Antibody design against a DsrE/DsrF/DrsH-like family protein

The target was a DsrE/DsrF/DrsH-like family protein from Alicyclobacillaceae: MESEVLTLKLKKVVYFVARSENVPHVLQEALFRSPTQNVTIFFDLDGARALDEHYARLISQEKKINLFQLLQQARDAGIEMFVCQMNVMESCQIHCLDGIASAGVVTFLEYSYEADAIFSY

The starting antibody Fv, numbered sequentially along each chain, was: VH: EVQLQESGPSLVKPSQTLSLTCSVTGDSITRNRWSWIRKFPGNKLEYMGYIDAKGSTEYHPSLKSRISITRDTSKNQYYLQLNSVTTEDTATYYCASNRNIVWGAGTTVTVSS VL: DIVLTQSPATLSVTPGDSVSLSCRASQSILQALHWYQQKSHESPRLLIKYADELDSGIPSRFSGSGSGTDFTLSINSVETEDFGMYFCQQSVQNLLTFGGGTKLEIK

Backbone model:
């Protein structure tokens, strides 16, 4: 019998971000994992406020980082991003930036059931 | 240091398919978004499309019916095919890395009978 | 589709002059606006990223400003190596778009 072909299975990691002050750290860690892991981020509650233009600028200034650049880098790296709070989605900035989809609890549970690790922030 | 190099024919006849290769060193094409961009005579730039880390593509609507971007991960290369070319496709073609904001040197392709 | 309109199309100046180049977006692009210089027979070179951040190695005579729909690239005291084409580019959408360019030429 031929041996099975060795396959590399990518670890599935889910981030749930409920506090906007943690969004820059989560994006940086997700970017670090993205070459070798399947990373998904859910922004909910206060975490979704980091996707509003005004609040993203305040966070960027406070943390001395470029949050817009981090979001774009995550999108370009193939990190899946979801926002669960629709009132933040109505801002022009959230509508203007491609790569962040709306999701509900069913989507989160589906990703979580398949995840190898779940991190809450 | 990421480097990108375009290769392919410099002359293509109308109605033929233009095929270009981008060879990438210093990064893996499975990790980022990789683009094709062209510059027409007269200095107009057009973003043609990209292939992302998962191998998914998105194309400029005006090219969607005749463009294809593919990759070979074992060679760390990605490719442009543009079908049914006309003289209006004469341009300098660039490959580019979106993450590192790095462009290849460019290759000029003339479409002429 | 986001249209970027650059003005003027051509700007003729003497070295030492200070200039401003305009890029206007058809809808808000946040700060996801980047400026490139392209000299003859060269690939585009990134100057300014995210509206106002100088890329590494770019002289401080270059600066950028703006947010939303109106953006400006400024060159304080133009040097002879600065002549060439300048393009703005948005990255808020998956399919990137470029402005039509401004040619900076010697008077």
């Amino acid at each position: 019998m031929e041996s099975e072909v060795l396959t590399l299975k990518l670890k599935k990691v889910v981030y749930f971000v409920a506090r906007s002050e943690n969004v820059p750290h989560v994006l940086q860690e997700a970017l670090f994992r993205s070459p070798t892991q399947n990373v998904t981020i859910f922004f909910d509650l206060d975490g979704a406020r980091a996707l509003d233009e005004h609040y993203a600028r305040l966070i960027s200034q406070e943390k001395k980082i470029n949050l817009f650049q981090l979001l774009q880098q995550a999108r370009d790296a193939g990190i899946e991003m979801f926002v669960c709070q629709m009132n933040v989605m109505e801002s022009c900035q959230i509508h203007c930036l491609d790569g962040i989809a709306s999701a509900g609890v069913v989507t989160f549970l589906e990703y979580s059931y398949e995840a190898d690790a779940i991190f809450s922030y | 240091e990421v480097q990108l190099q375009e290769s392919g024919p410099s002359l293509v006849k109308p109605s033929q398919t233009l095929s270009l290769t981008c060879s990438v060193t210093g990064d893996s094409i499975t990790r980022n978004r990789w683009s094709w961009i062209r510059k027409f005579p007269g200095n107009k730039l057009e973003y043609m499309g990209y292939i992302d880390a998962k191998g998914s593509t998105e194309y400029h609507p005006s090219l969607k019916s005749r463009i294809s971007i593919t990759r070979d991960t074992s060679k760390n290369q990605y490719y442009l095919q543009l079908n049914s070319v006309t003289t209006e496709d004469t341009a300098t073609y660039y490959c580019a890395s979106n993450r590192n904001i790095v462009w290849g040197a460019g290759t000029t392709v003339t479409v002429s009978s | 589709d986001i249209v970027l309109t650059q003005s003027p199309a051509t700007l003729s100046v003497t070295p030492g002059d200070s200039v401003s180049l305009s890029c206007r977006a058809s809808q808000s692009i946040l700060q996801a606006l980047h400026w490139y210089q392209q000299k003859s027979h060269e690939s585009p070179r990134l100057l300014i990223k995210y509206a106002d951040e100088l890329d590494s190695g770019i002289p401080s005579r270059f600066s950028g400003s703006g947010s939303g729909t109106d953006f400006t690239l400024s060159i304080n005291s133009v040097e002879t190596e600065d002549f060439g084409m300048y393009f703005c580019q948005q990255s808020v959408q998956n399919l990137l778009t470029f402005g039509g360019g401004t040619k900076l030429e010697i008077k």

All structures and effects on binding described here came from computational prediction, and none was measured in a laboratory.

The first trial paired heavy-chain Arg31→Pro with light-chain Ser28→Asn. Arg31, in CDR-H1, rested against target Pro35, while Ser28, in CDR-L1, only brushed target Glu53, Cys92 and Cys96. Relative to the starting baseline, the pair made the predicted interaction much weaker, and it was dropped. The variant could not be placed reliably on the target. Proline may have distorted its loop, but either replacement could have been responsible.

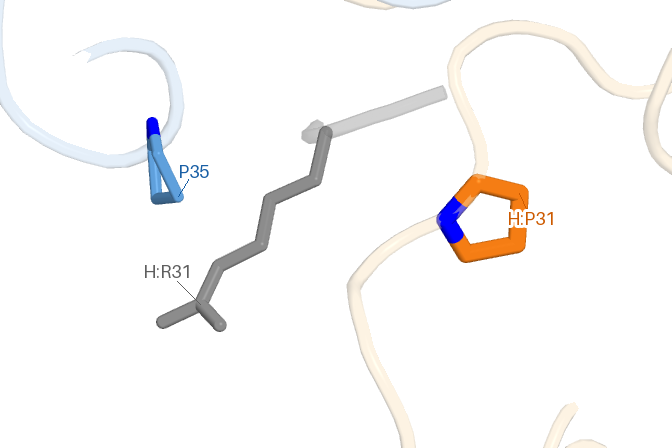
Heavy-chain Arg31→Pro is overlaid on the baseline pose beside target Pro35, with the old side chain gray, the new one orange and the target blue. Each close-up shows one of several predicted models, with close polar atoms joined by dashes; some don't hold up in repeat predictions, and the text doesn't count them.

The next trial was light-chain Leu30→Glu, in CDR-L1, where leucine lay against target Glu53, Phe68 and Gln93. It hurt predicted binding badly and left the pose uncertain. Glutamate probably gave up nonpolar contact with target Phe68 while bringing a negative charge close to target Glu53.

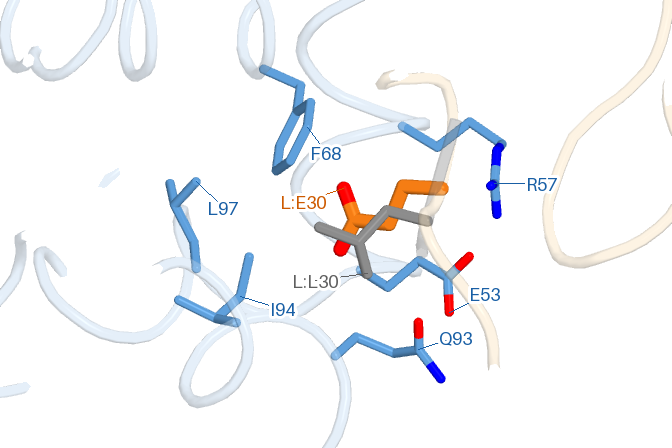
Light-chain Leu30→Glu is shown with target Glu53, Arg57, Phe68 and Gln93.

Heavy-chain Asn32→His altered a CDR-H1 residue that only grazed target Asp76. With histidine, the antibody was expected to bind far less tightly. No dependable pose emerged, and so slight an original contact did not explain the loss.

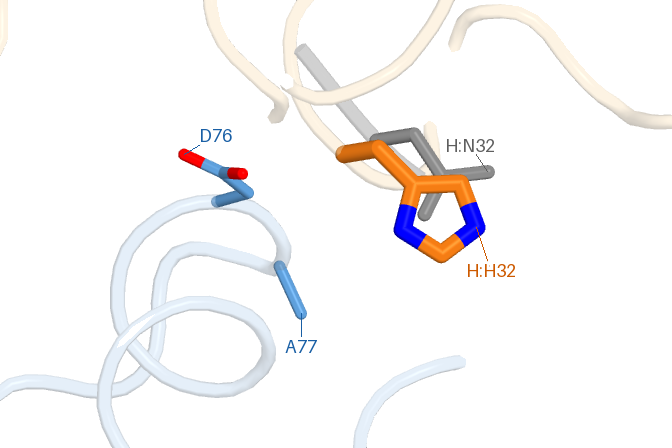
Heavy-chain Asn32→His is overlaid on the baseline pose near target Asp76 and Ala77.

Light-chain Val92→Tyr changed CDR-L3. Valine sat against target Cys96 and Leu97, and its backbone hydrogen-bonded to target Arg75 and the backbone of Asp98. The computed outcome for binding was a steep decline, with no settled pose. Tyrosine's size or its polar hydroxyl might have been hard to accommodate, and this trial could not distinguish the two.

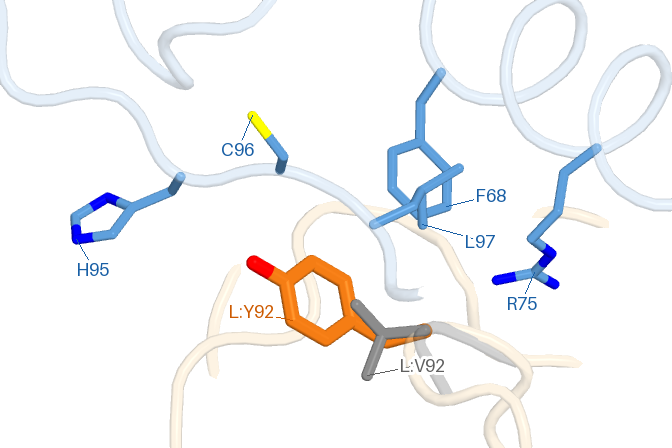
Light-chain Val92→Tyr is shown with target Phe68, Arg75, His95, Cys96 and Leu97.

Light-chain Val92→Tyr was then combined with Asn94→Tyr in the same loop. Asn94 touched target Asp98 and hydrogen-bonded to it through its own backbone. Given both tyrosines, the antibody was predicted to bind far worse than the baseline, and its placement was again unresolved. The added replacement brought no evident rescue, although its own effect could not be separated.

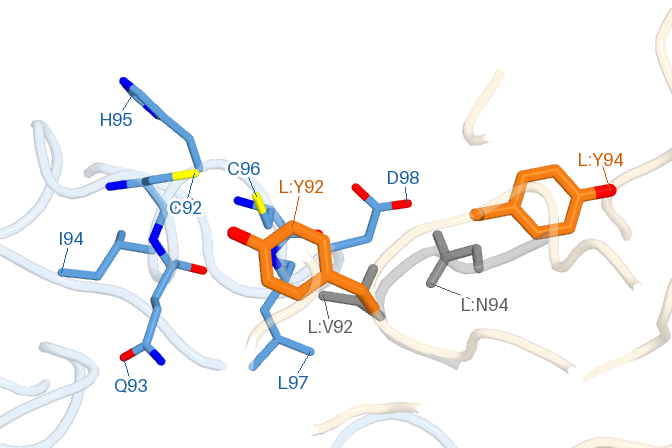
Light-chain Val92→Tyr and Asn94→Tyr are overlaid on the baseline pose along target Cys92 through Asp98.

Heavy-chain Lys54→Tyr, in CDR-H2, removed a lysine that formed a salt bridge with target Glu80 and a hydrogen bond to the backbone of target Gly78. Compared with the baseline, it made the modelled interaction much weaker. No new contacts could be trusted, but losing the charge pair was a plausible cause, since neutral tyrosine cannot form a salt bridge.

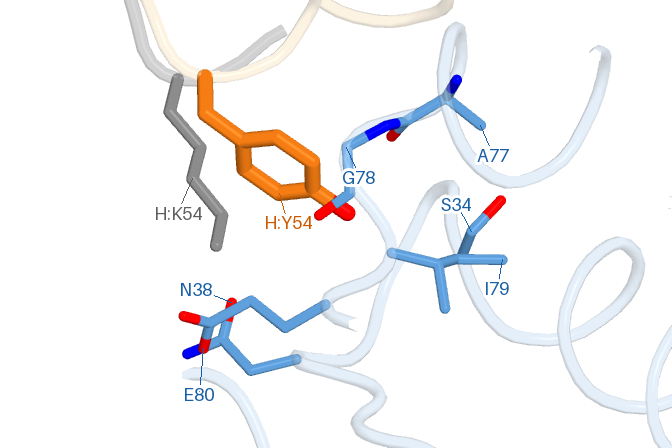
Heavy-chain Lys54→Tyr is overlaid on the baseline pose near target Asn38, Gly78 and Glu80.

Next came light-chain Ser91→Glu, in CDR-L3. Serine hydrogen-bonded to target Gln72 and, through its backbone, to target Arg75. The replacement greatly harmed predicted binding and yielded no convincing complex. A long, charged side chain probably could not reproduce the close approach of serine's hydroxyl.

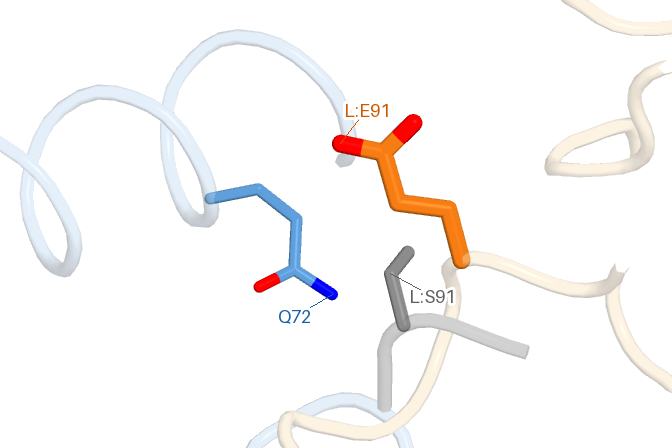
Light-chain Ser91→Glu is shown with target Gln72.

Light-chain Asn94→Ile put a branched, nonpolar residue where asparagine met target Asp98. With isoleucine, the antibody was expected to bind much less tightly, and its pose was uncertain. The original hydrogen bond used the backbone, but side chains influence backbone shape, so branching may have disturbed it. The starting design remained the baseline.

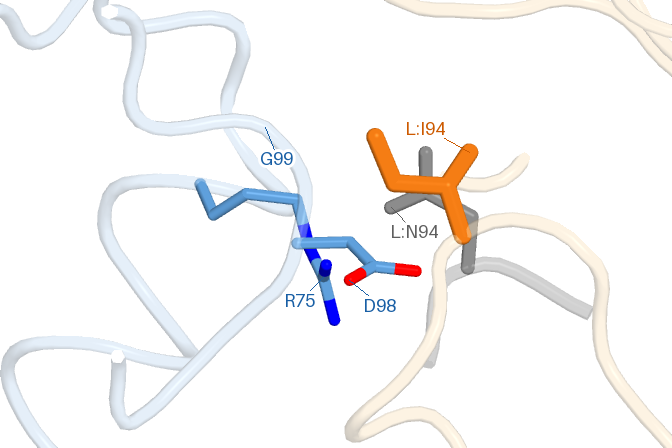
Light-chain Asn94→Ile is shown with target Arg75, Asp98 and Gly99.

Another trial made neighboring replacements in CDR-L3, light-chain Val92→Phe and Gln93→Ala. Valine contacted target Cys96 and Leu97, and glutamine leaned on target Asp98. The outcome for predicted binding was an improvement, and both replacements entered the baseline.

Light-chain Phe92 kept valine's packing and backbone hydrogen bonds and also reached target His95, while Ala93 only skimmed target Arg75 and Asp98. Elsewhere, heavy-chain Arg99 settled against target Asp76 and Ala77, and light-chain Ser28 gained a hydrogen bond to target Glu53. An aromatic ring could therefore fit at light-chain position 92. Tyrosine may have suffered from its hydroxyl, or a ring may have needed the smaller neighbor. Neither replacement was tried alone, so the credit belonged to the pair.

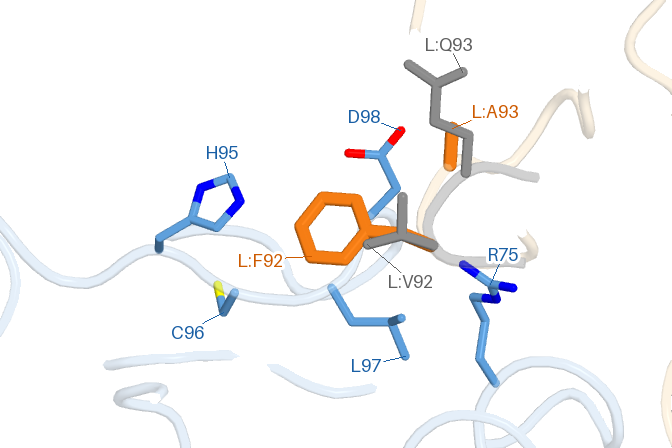
Light-chain Val92→Phe and Gln93→Ala are shown with target Arg75, His95, Cys96, Leu97 and Asp98.

Light-chain Ser91→Tyr returned to the serine that bonded with target Gln72 and Arg75. Given this replacement, the antibody was predicted to bind far worse than the new baseline, and it had no reliable pose. Glutamate and tyrosine differ in charge but are both much larger than serine, which suggested that space here was limited.

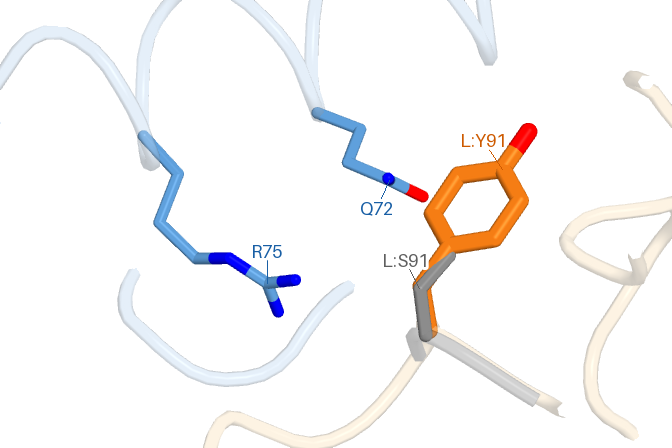
Light-chain Ser91→Tyr is overlaid on the baseline pose beside target Gln72 and Arg75.

Heavy-chain Arg99→Leu changed the CDR-H3 residue now resting on target Asp76 and Ala77. Relative to the baseline, it made the computed interaction far weaker and left the complex poorly defined. Leucine lacks arginine's reach, hydrogen-bond donors and positive charge, any of which might have mattered beside an aspartate.

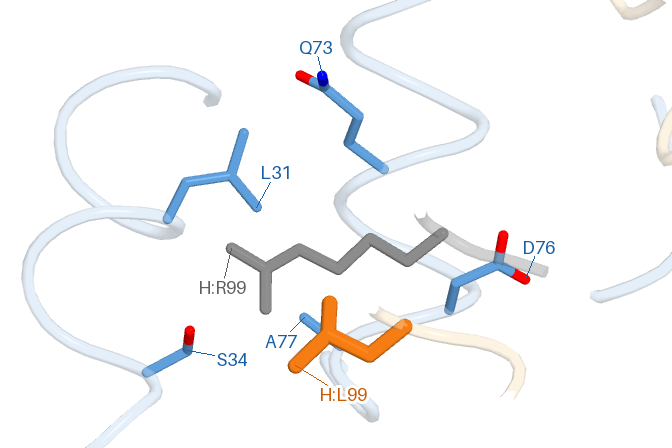
Heavy-chain Arg99→Leu is shown with target Gln73, Asp76 and Ala77.

The following trial concerned light-chain Glu53→Pro, in CDR-L2, where glutamate made only glancing contact with target Gln69. It hurt modelled binding severely. Proline made no consistent contact with the target, and hydrogen bonds disappeared elsewhere, between light-chain Ser28 and target Glu53 and between light-chain framework Ser67 and target Arg57. These distant losses suggested that proline's constrained backbone had reshaped the loop or shifted how the light chain sat.

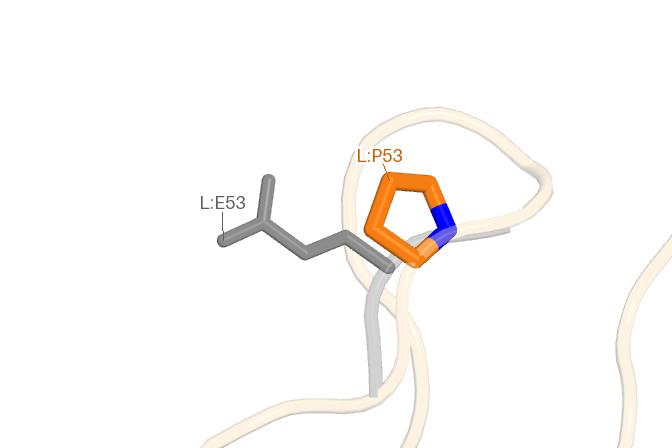
Light-chain Glu53→Pro is shown with the earlier antibody overlaid on the new pose and no target residue near enough to draw.

Light-chain Ala32→Gly removed a methyl group from a CDR-L1 residue that scarcely reached target Gln72. With glycine, the antibody was expected to bind more tightly, and the replacement was carried forward. Glycine only brushed target Phe68, so direct contacts did not explain the gain. Extra room or backbone freedom may have helped its neighbors settle.

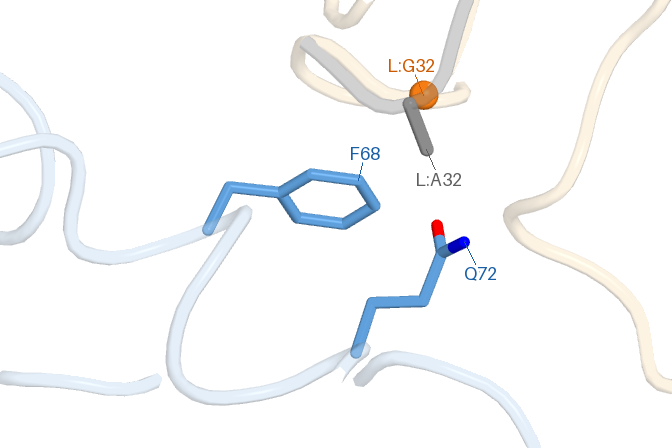
Light-chain Ala32→Gly is shown with target Phe68 and Gln72.

Light-chain Ser28→Thr and Asn94→Asp were tried together. Serine by now hydrogen-bonded to target Glu53 and, through its backbone, to target His95, while asparagine still met target Asp98. The predicted outcome for binding was a decline, and neither was kept. Threonine lay against target His95 but lost serine's hydrogen bonds. Aspartate retained the backbone bond but put a negative charge beside target Asp98. The lost bonds, the repulsion or both could have been responsible.

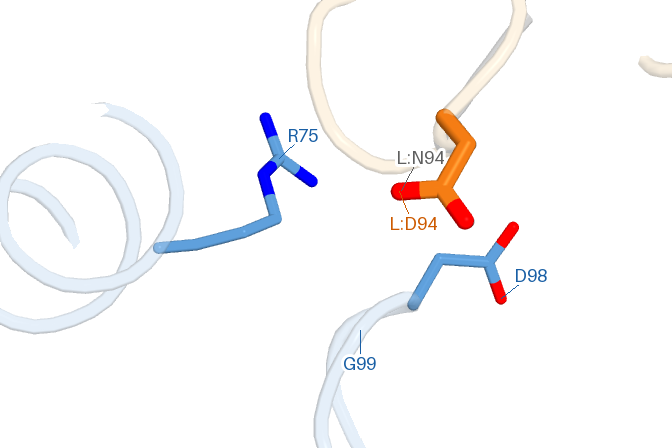
Light-chain Asn94→Asp is shown with target Arg75, Asp98 and Gly99.

Light-chain Asn94→Ser shortened that same neighbor of target Asp98. Given serine, the antibody was predicted to bind worse, so the baseline stood. The backbone hydrogen bond survived, but packing against target Asp98 was lost, as was the contact between light-chain Phe92 and target His95. Taken with the earlier replacements here, this suggested that asparagine's size and neutral amide helped hold the loop in place.

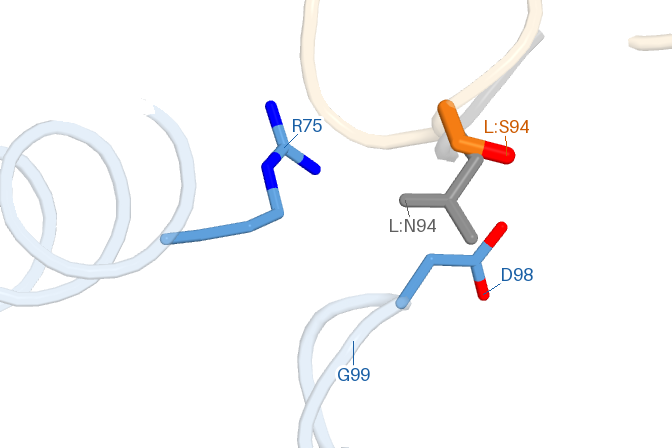
Light-chain Asn94→Ser is shown with target Arg75, Asp98 and Gly99.

Light-chain Leu30→Trp enlarged the CDR-L1 residue lying against target Glu53 and Phe68. Relative to the baseline, it made the predicted interaction much stronger, and it was kept. Tryptophan retained those contacts, spread onto target Leu51, Asp52, Ala56, Leu71, His95 and Cys96, and hydrogen-bonded to the backbone of target His95. Light-chain Tyr50 also gained a hydrogen bond to target Gln73.

The broad indole ring apparently filled a pocket that leucine had only partly occupied, while its NH offered a hydrogen-bond donor. That reading also fitted the glutamate result, since a partly nonpolar pocket bordered by acidic residues would suit a carboxylate poorly.

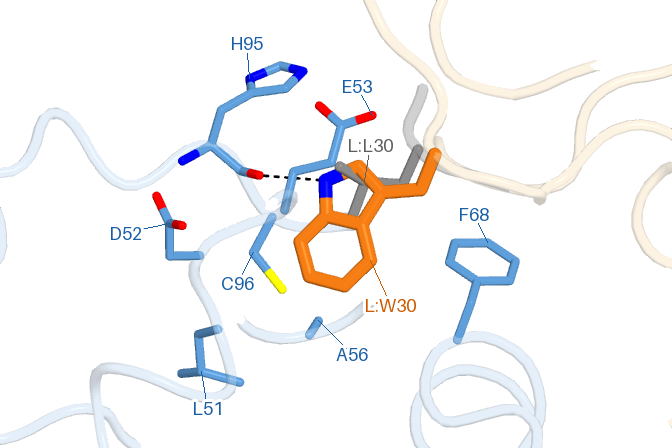
Light-chain Leu30→Trp is shown with target Leu51, Asp52, Glu53, Ala56, Phe68, His95 and Cys96.

Then came light-chain Ser28→Glu, at the serine bonded to target Glu53 and His95. It sharply reduced predicted binding and was discarded. The new glutamate lost those hydrogen bonds and sat near the like charge of target Glu53. Light-chain Trp30 also lost its packing against target His95, and light-chain Tyr50 its bond to target Gln73. Repulsion probably displaced the loop and unsettled the surrounding interface.

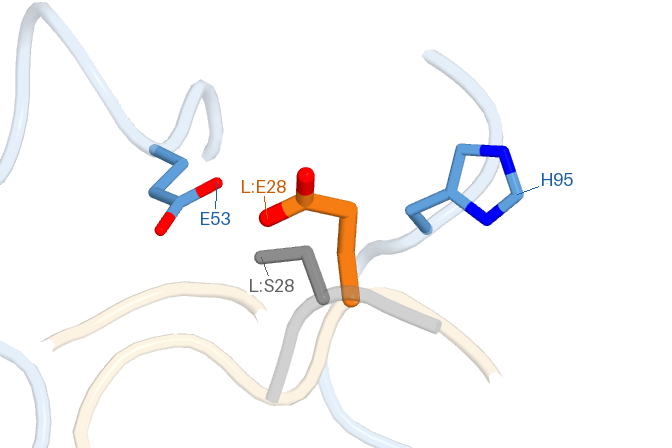
Light-chain Ser28→Glu is shown with target Glu53 and His95.

The best design overall carried light-chain Leu30→Trp, Ala32→Gly, Val92→Phe and Gln93→Ala, with the heavy chain unchanged. It was predicted to bind far better than the starting antibody, and its interface was modelled with confidence.

Its sequence was: VH: EVQLQESGPSLVKPSQTLSLTCSVTGDSITRNRWSWIRKFPGNKLEYMGYIDAKGSTEYHPSLKSRISITRDTSKNQYYLQLNSVTTEDTATYYCASNRNIVWGAGTTVTVSS VL: DIVLTQSPATLSVTPGDSVSLSCRASQSIWQGLHWYQQKSHESPRLLIKYADELDSGIPSRFSGSGSGTDFTLSINSVETEDFGMYFCQQSFANLLTFGGGTKLEIK

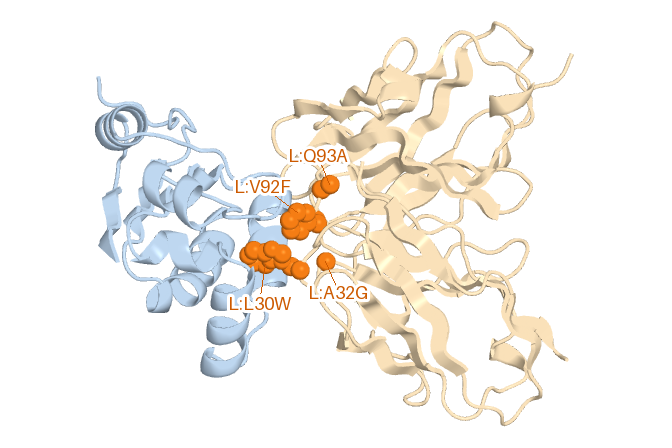
The whole final complex is shown with the target pale blue, the antibody pale orange and the side chains that differ from the start as orange spheres.

Against this target, the predictions favored aromatic packing around target Phe68, His95 and Cys96. This came from tryptophan at light-chain position 30 and phenylalanine at 92, the latter accompanied by alanine at 93, with glycine preferred to alanine at 32. Around these rings they favored compact, neutral hydrogen-bonding residues: light-chain Ser28 facing target Glu53, Ser91 facing target Gln72 and Arg75, and Asn94 facing target Asp98. Light-chain Tyr50, never varied, covered target Phe68 and Gln69 and bonded to target Gln72 and Gln73.

On the heavy chain, the predictions favored keeping the long, basic Arg99 against target Gln73, Asp76 and Ala77. Heavy-chain Arg33 supplied a salt bridge to target Asp76 and Arg31 rested on target Pro35, though neither was tested alone. Heavy-chain Asn32 and Lys54 were preferred to their replacements, even though neither was among the final design's main contacts.

The predictions argued against acidic residues near target Glu53 and probably Asp98, large side chains at light-chain position 91, tyrosine at 92 beside the original glutamine, and the tested substitutes for light-chain Asn94. They also counseled caution with proline in the binding loops, even where the original residue hardly met the target.